User: The target is a bacterial putative pre-16S rRNA nuclease: MRILGIDFGKKRVGLSLTDEKGMMAFPHGVYENDFTLLKRVVALINEKGVGEIVIGHSLDKAGKPNEIHKRVEEFVTDLTLETGLPIHLEPEQYTTQAALRIQGRNAMTDAAAATLILENFITRHKNN

The starting minibinder is: SEDEIRENLAIFREIFIQYAKRRLEEDPGEEAIKEIIRNFYRMFFSLAEVLNIEDPELYKELFEEAFEEFKKELQ

Folding the sequences together gives this model.
């Protein structure tokens, strides 16, 4: 089954998906973070046959939780109630060259962030 | 803009290198290399759709550039 990667942002949400075997992450797109977000994500989950979800967001350089973390927790709750799927929260610090470029964020980099989150998750769980 | 597209390509090149290294650690054979190359094509196609790259000549130029950089980094 596919794994869905989400970079949850204030204005936009970046999306990534694995292949059906969960071996490699691919960029999927960007949704607006508005009142339609939950419905659109649930629709994507059903359309693509998603069996597992990974959600993260950038921390500041000090690694401190930011105000968006509470909004992420609310979204996780709603998504769990709608889908019953396992959801992993991965608040990560970006210390690679890719992470440094993501700090200059625009709409196009949100999908990259979601892909990085998902690829890191795969790497971590494939080795353990 | 084209500058933003190239910025995203650089980010995805690093992500793809991470995947490629993990895949080669699992199986450092010729089949792994063939799979990695196939997945480079798939990754680039997915990225081009996300970035809305519609010009075929720009697509070709960006693909060739990204592939050469990937080969250099993979050694």
């Amino acid at each position: 089954m596919r794994i869905l990667g989400i970079d949850f942002g204030k204005k936009r949400v970046g999306l990534s998906l694995t292949d059906e075997k969960g071996m490699m992450a691919f960029p999927h797109g960007v949704y607006e973070n508005d009142f339609t977000l939950l419905k659109r994500v649930v629709a994507l989950i059903n359309e693509k046959g998603v069996g597992e979800i990974v959600i993260g967001h950038s921390l500041d350089k000090a690694g401190k939780p930011n105000e968006i973390h509470k909004r992420v927790e609310e979204f996780v709750t709603d998504l769990t109630l709608e889908t019953g799927l396992p959801i992993h929260l991965e608040p990560e610090q970006y210390t690679t060259q890719a992470a440094l470029r993501i700090q200059g964020r625009n709409a196009m980099t949100d999908a990259a962030a979601a892909t990085l989150i998902l690829e890191n998750f795969i790497t971590r769980h494939k080795n353990n | 803009s084209e500058d933003e597209i190239r910025e995203n390509l650089a980010i995805f090149r690093e992500i793809f290198i991470q995947y490629a290294k993990r895949r080669l650690e699992e199986d450092p054979g010729e089949e792994a290399i063939k799979e990695i190359i196939r997945n480079f094509y798939r990754m680039f196609f997915s990225l081009a759709e996300v970035l809305n790259i519609e010009d075929p000549e720009l697509y070709k130029e960006l693909f060739e550039e990204a592939f050469e950089e990937f080969k250099k980094e993979l050694q």

Expert: All structures and effects on binding described here are computed, not measured.

User: What happens with Asn39 to Lys, in the binder's second helix?

Expert: Asn39 rests against target Met24. The substitution is predicted to weaken binding greatly and is dropped. No reliable pose emerges, perhaps because a long, charged side chain suits this nonpolar neighbor poorly.

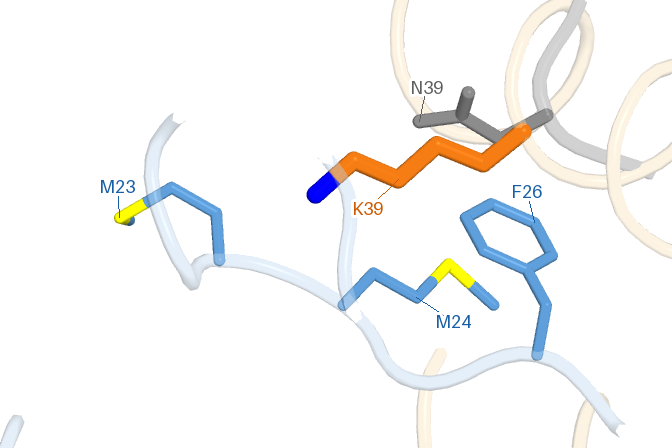
Asn39 to Lys near target Met23, Met24 and Phe26, with the old side chain gray, the new one orange and target residues blue. In every panel, a dashed line is a polar contact in that particular model; some don't hold up in repeat predictions, and the text doesn't count them.

User: And Leu47 to Met, in the same helix?

Expert: Leu47 only grazes target Pro27. The modelled interface improves, making this the working design. Methionine also just brushes Pro27, while binder Arg22 gains contact with target Asn127. The local contacts do not explain the gain.

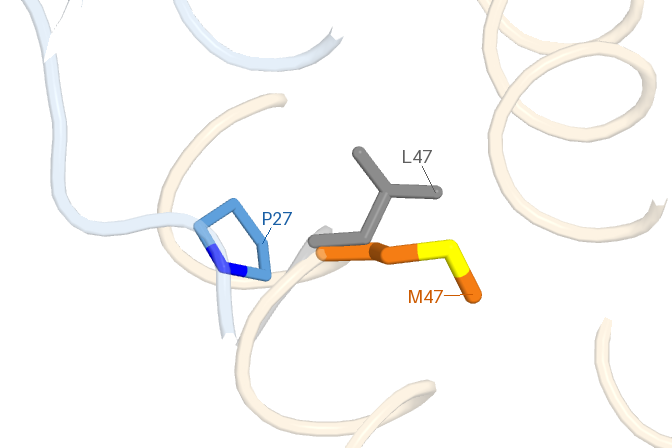
Leu47 to Met beside target Pro27.

User: What about Glu7 to Asp, Asn8 to Asp, Phe12 to Leu and Glu14 to Arg, all in the first helix?

Expert: Glu7 has no steady partner, Asn8 touches target Thr109, Phe12 meets target Pro27 and Ala112, and Glu14 forms a salt bridge with target Arg101. Predicted binding is about the same, so the working design stays. Asp8 hydrogen-bonds to Thr109, Leu12 touches target Pro27 and Thr115, and the salt bridge disappears. That bridge may be dispensable, or the effects may cancel.

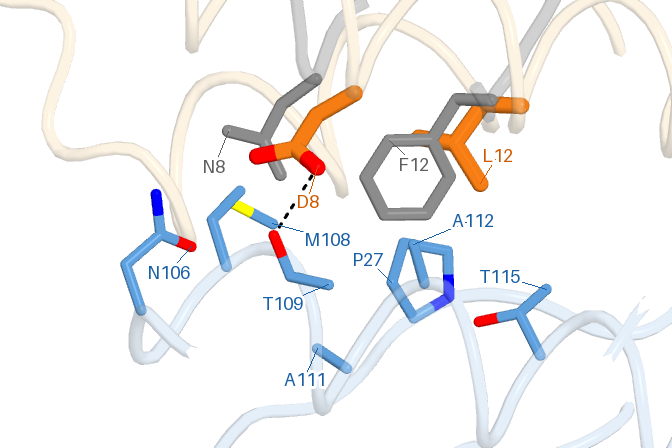
Asn8 to Asp and Phe12 to Leu, with target Pro27, Thr109, Ala112 and Thr115.

User: How does Met43 to Gln fare?

Expert: From the second helix, Met43 lies against target Met24, Phe26 and Pro27. Glutamine is expected to reduce affinity sharply and is discarded. It keeps Met24 and Phe26 but loses Pro27, suggesting that a polar amide is a poor match for this hydrophobic patch.

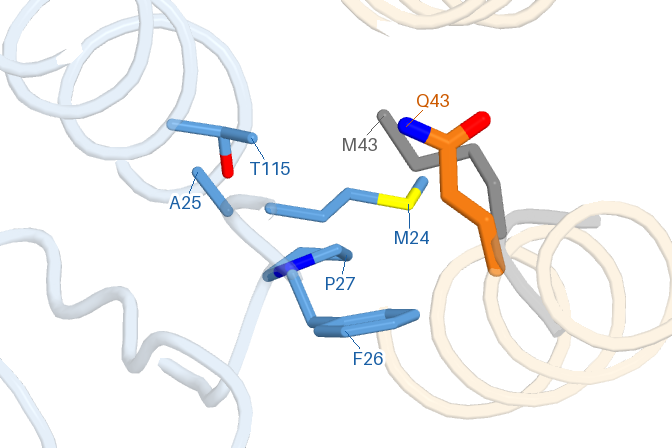
Met43 to Gln among target Met24, Phe26 and Pro27.

User: And Glu7 to Leu?

Expert: Glu7 makes no lasting target contact. The modelled interface deteriorates, so glutamate stays. Leucine reaches target Gln103, but binder Gln18 loses its hydrogen bond to target Asn120, and binder Arg22 leaves target Asn127. The new contact may come at the expense of fit farther along the helix.

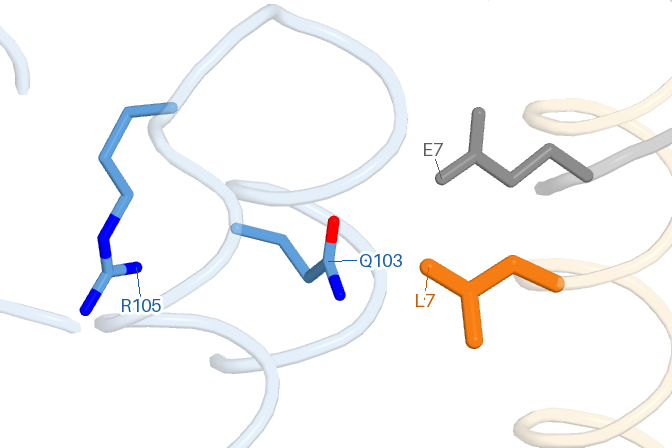
Glu7 to Leu near target Gln103 and Arg105.

User: What if a round combines Ala10 to Glu, Arg22 to Phe, Met47 to Val and Leu51 to Trp?

Expert: Ala10, Met47 and Leu51 skim target Arg101, Pro27 and Met108, respectively. Arg22, in the first helix, forms a salt bridge with target Glu119, hydrogen-bonds to target Thr123 and the Met23 backbone, and touches target Ile122 and Asn127. The set is predicted to weaken binding severely and is rejected. The binder cannot be placed with confidence. Losing arginine's polar network is a plausible cause, though no substitution is isolated.

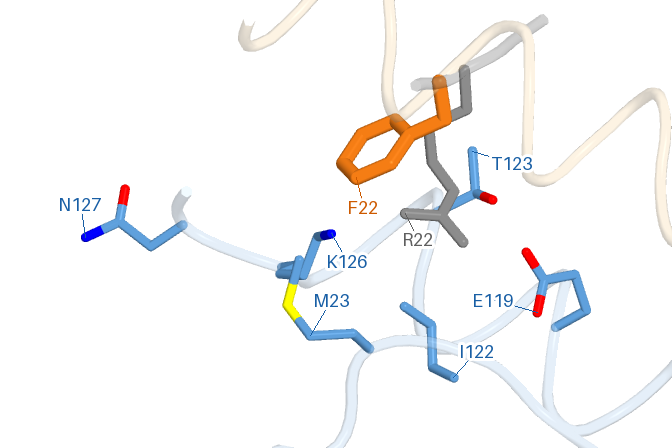
Arg22 to Phe, with target Met23, Glu119, Ile122 and Thr123.

User: What does Glu14 to Trp do?

Expert: Glu14 pairs with target Arg101. Tryptophan is expected to enhance affinity and joins the working design. It settles against target Leu116, and covering that nonpolar side chain probably outweighs losing both the salt bridge and binder Gln18's hydrogen bond to target Asn120.

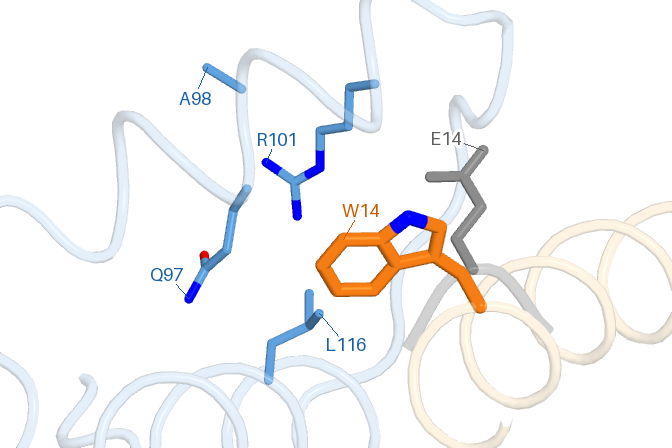
Glu14 to Trp, with target Arg101 and Leu116.

User: And Tyr19 to Gln?

Expert: Tyr19, in the first helix, leans on target Met24. The substitution is predicted to weaken binding and is not kept. Glutamine retains that contact and adds hydrogen bonds to target Glu119 and the Ala25 backbone, but binder Met43 loses target Met24 and binder Val50 loses target His28. The new bonds may not repay the cost of shedding water and removing the ring.

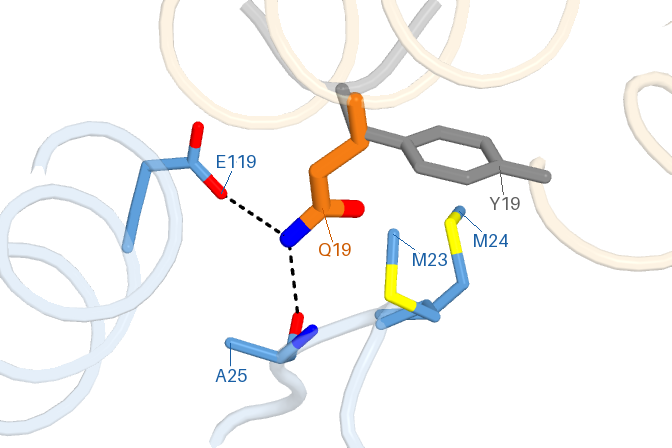
Tyr19 to Gln near target Met24, Ala25 and Glu119.

User: How about Phe16 to Arg, one turn away?

Expert: Phe16 also contacts target Met24. The modelled interface deteriorates greatly, so phenylalanine remains. There is no dependable pose to inspect, but a charge is probably costly in this nonpolar cluster.

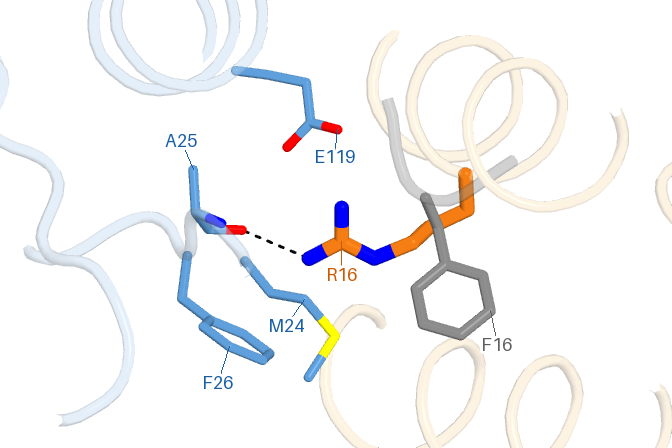
Phe16 to Arg, with target Met24, Ala25, Phe26 and Glu119.

User: What comes of Glu4 to Ile, Gln18 to Arg, Tyr19 to Ile and Glu26 to Ala?

Expert: Along the first helix, Glu4 brushes target Ala107, Gln18 meets target Glu119, Tyr19 touches target Met24, and Glu26 grazes target Met23 and Asn127. Together the substitutions are expected to reduce affinity steeply, and none is kept. The pose becomes uncertain. Removing the tyrosine ring again may contribute, but the other changes could matter too.

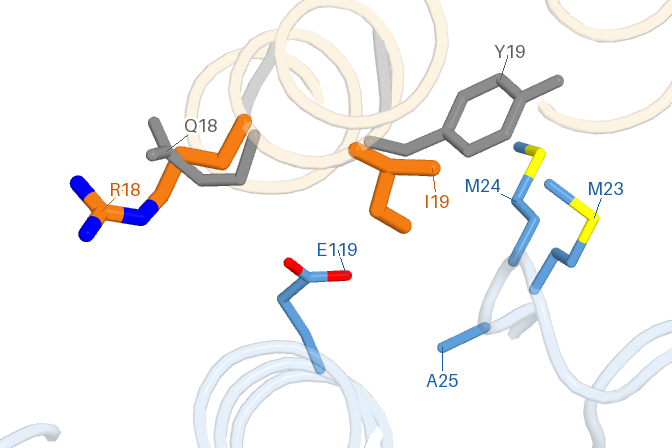
Tyr19 to Ile and Gln18 to Arg, laid onto the earlier design's pose near target Met24 and Glu119.

User: And Phe12 to Tyr?

Expert: Phe12 sits among target Pro27, Ala112 and Thr115. Predicted affinity hardly moves, and the working design stands. Tyrosine keeps those contacts and hydrogen-bonds to the Ala112 backbone, while binder Asn8 loses its bonds to target Thr109, possibly an even trade.

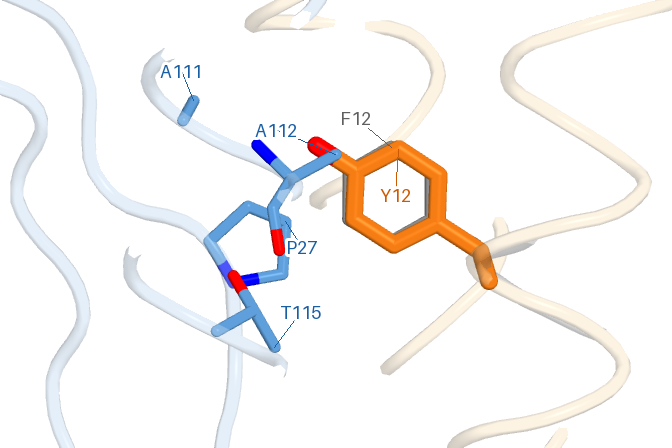
Phe12 to Tyr among target Pro27, Ala111, Ala112 and Thr115.

User: What about Glu7 to Tyr, Asn39 to Leu, Ser46 to His and Val50 to Ala?

Expert: Glu7 now skims the target loop from Arg105 to Ala107. In the second helix, Asn39 meets target Met24, Ser46 target Pro27, and Val50 target Pro27, His28 and Ala111. This round is predicted to weaken binding greatly and is set aside. With no trustworthy pose, crowding by histidine and lost packing with alanine are only guesses.

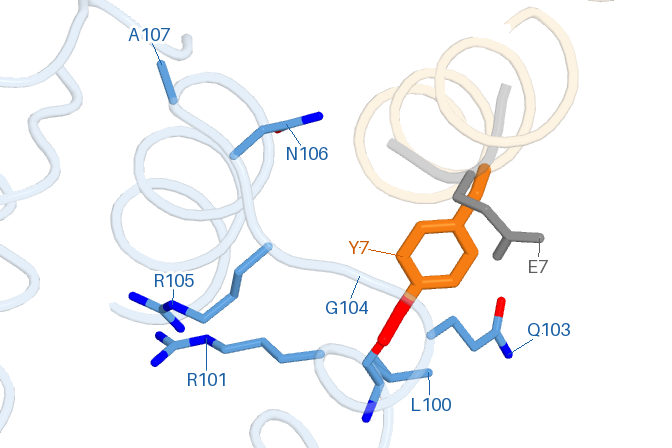
Glu7 to Tyr beside target Arg105, Asn106 and Ala107.

User: What follows from Arg22 to Val?

Expert: Arg22 still bonds to target Met23, Glu119 and Thr123. Valine is expected to reduce affinity drastically, so arginine stays. No convincing pose results. A short nonpolar side chain cannot make those bonds, which suggests that they help anchor this arrangement.

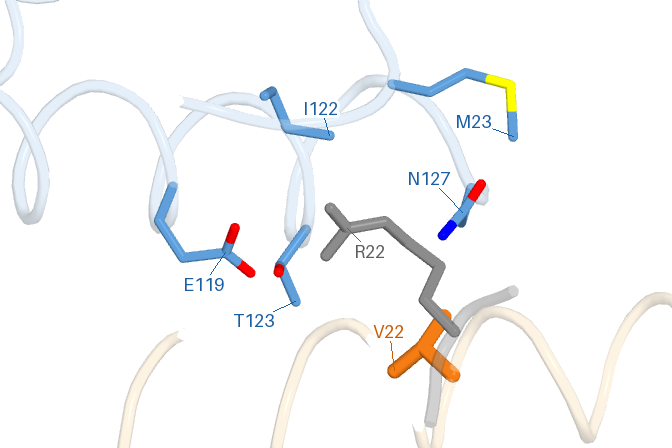
Arg22 to Val, laid onto the earlier design's pose with target Met23, Glu119 and Thr123.

User: And Phe12 to Glu, Phe16 to Leu, Met43 to Arg and Ser46 to Asn?

Expert: Between them, the original residues cover target Met24, Phe26, Pro27, Ala112 and Thr115. The modelled interface deteriorates severely, and the set is dropped. The binder's placement is unresolved. Bringing charges onto a largely nonpolar surface probably hurts, although the individual effects cannot be separated.

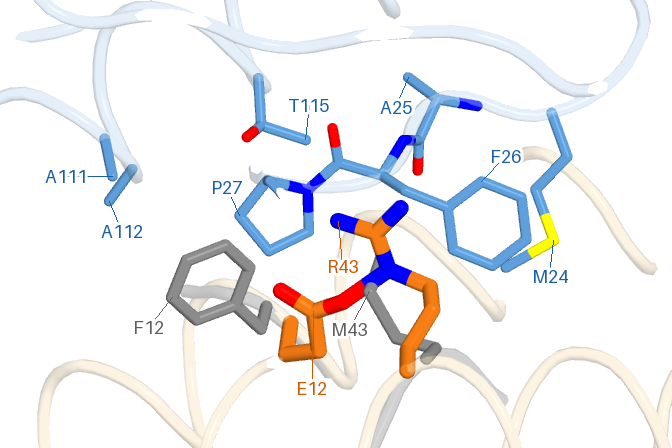
Met43 to Arg and Phe12 to Glu, laid onto the earlier design's pose near target Met24, Phe26, Pro27 and Ala112.

User: How do Asn8 to Gln, Gln18 to Lys, Met43 to Phe and Glu64 to Arg fare?

Expert: Asn8 hydrogen-bonds to target Ala107 and Thr109, Gln18 touches target Glu119, and Met43 covers target Met24, Phe26 and Pro27. Glu64, in the third helix, has no steady target partner. The combination is predicted to strengthen binding and becomes the working design. Phe43 keeps methionine's contacts and adds target Thr115, Lys18 lies against target Leu116, Gln8 bonds to the Thr109 backbone, and Arg64 remains unengaged. The ring may fill the hydrophobic patch more fully, but the gain belongs to the whole set.

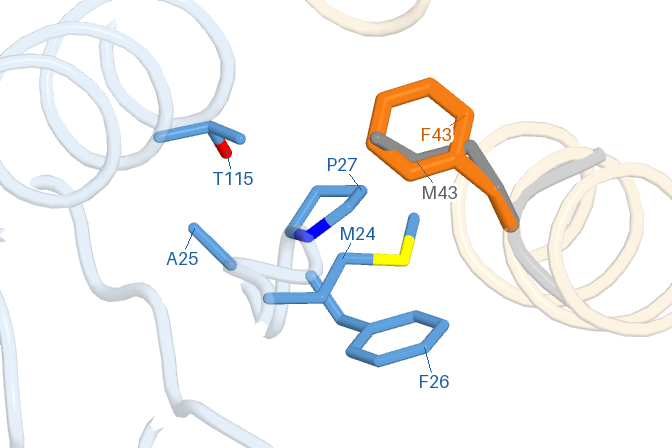
Met43 to Phe among target Met24, Phe26, Pro27 and Thr115.

User: What about Gln8 to Arg, Phe16 to Pro, Arg22 to Asp and Ser46 to Arg?

Expert: Gln8 bonds to target Thr109, Phe16 touches target Met24, Arg22 holds its network around target Glu119, and Ser46 meets target Phe26 and Pro27. These substitutions are expected to reduce affinity and are not adopted. The binder shifts, with Asp22 forming a salt bridge to target Lys126, Arg46 bonding to the target backbone at Pro27 and His28, and Pro16 still touching Met24. Arg8 sits near the likewise positive target Arg105. That repulsion and helix strain from proline may hurt, with the new bonds perhaps compensating in part.

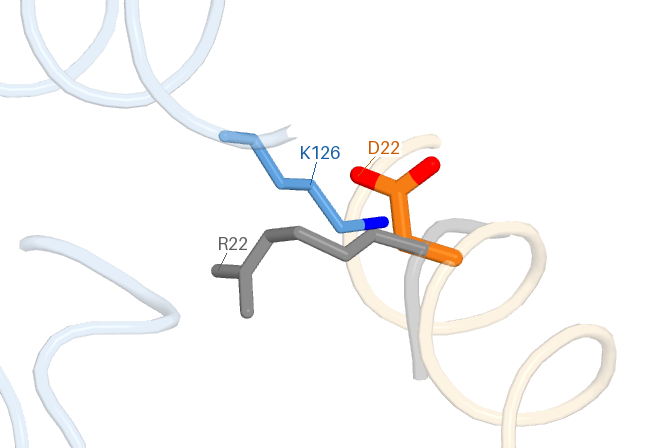
Arg22 to Asp near target Lys126, with the old binder laid onto the new pose.

User: And Phe12 to Tyr on the current working design?

Expert: Phe12 now contacts target Pro27, Ala111 and Ala112. Predicted binding is essentially unchanged, so phenylalanine stays. Tyrosine again bonds to the Ala112 backbone but loses Ala111, so its hydroxyl seems tolerated without net benefit.

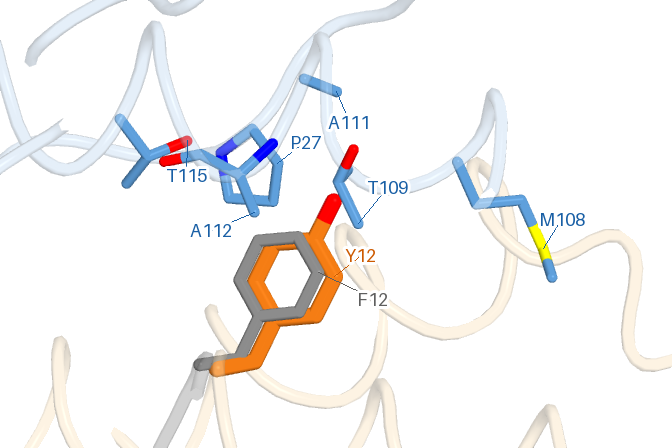
Phe12 to Tyr, with target Pro27, Ala111 and Ala112.

User: Which design is best overall?

Expert: It carries Asn8 to Gln, Glu14 to Trp, Gln18 to Lys, Met43 to Phe, Leu47 to Met and Glu64 to Arg. Its interface is modelled with confidence, and it is predicted to bind far better than the start. Its sequence is: SEDEIREQLAIFRWIFIKYAKRRLEEDPGEEAIKEIIRNFYRFFFSMAEVLNIEDPELYKELFREAFEEFKKELQ

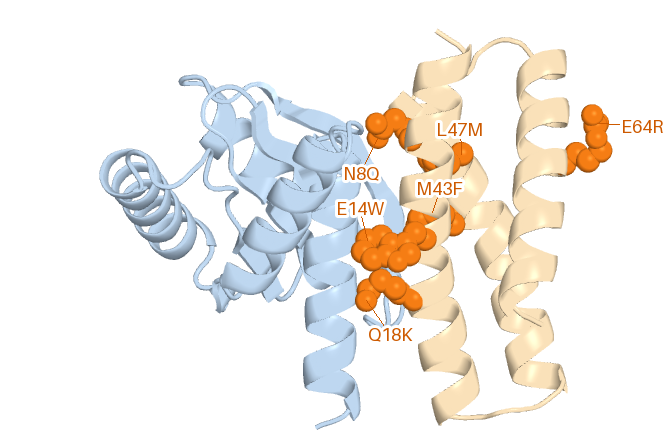
The final complex, with the target pale blue, the binder pale orange and side chains that differ from the start as orange spheres.

User: What does this target want from a binder?

Expert: The predictions favor nonpolar coverage of target Met24, Phe26 and Pro27, using aromatic residues at binder positions 12, 16 and 19 and phenylalanine or methionine at 43, bordered by Asn39, Ser46 and Val50. They also favor hydrophobic side chains, such as binder Trp14 and Ile15, against the target helix around Leu116.

Polar contacts flank this core: an amide at binder position 8 bonds to target Thr109, and binder Arg22 links target Met23, Glu119 and Thr123. The predictions argue against replacing that arginine, placing positive charge at 16 or 39, or putting glutamine at 19 or 43. They give little reason to trade core packing for extra hydrogen bonds.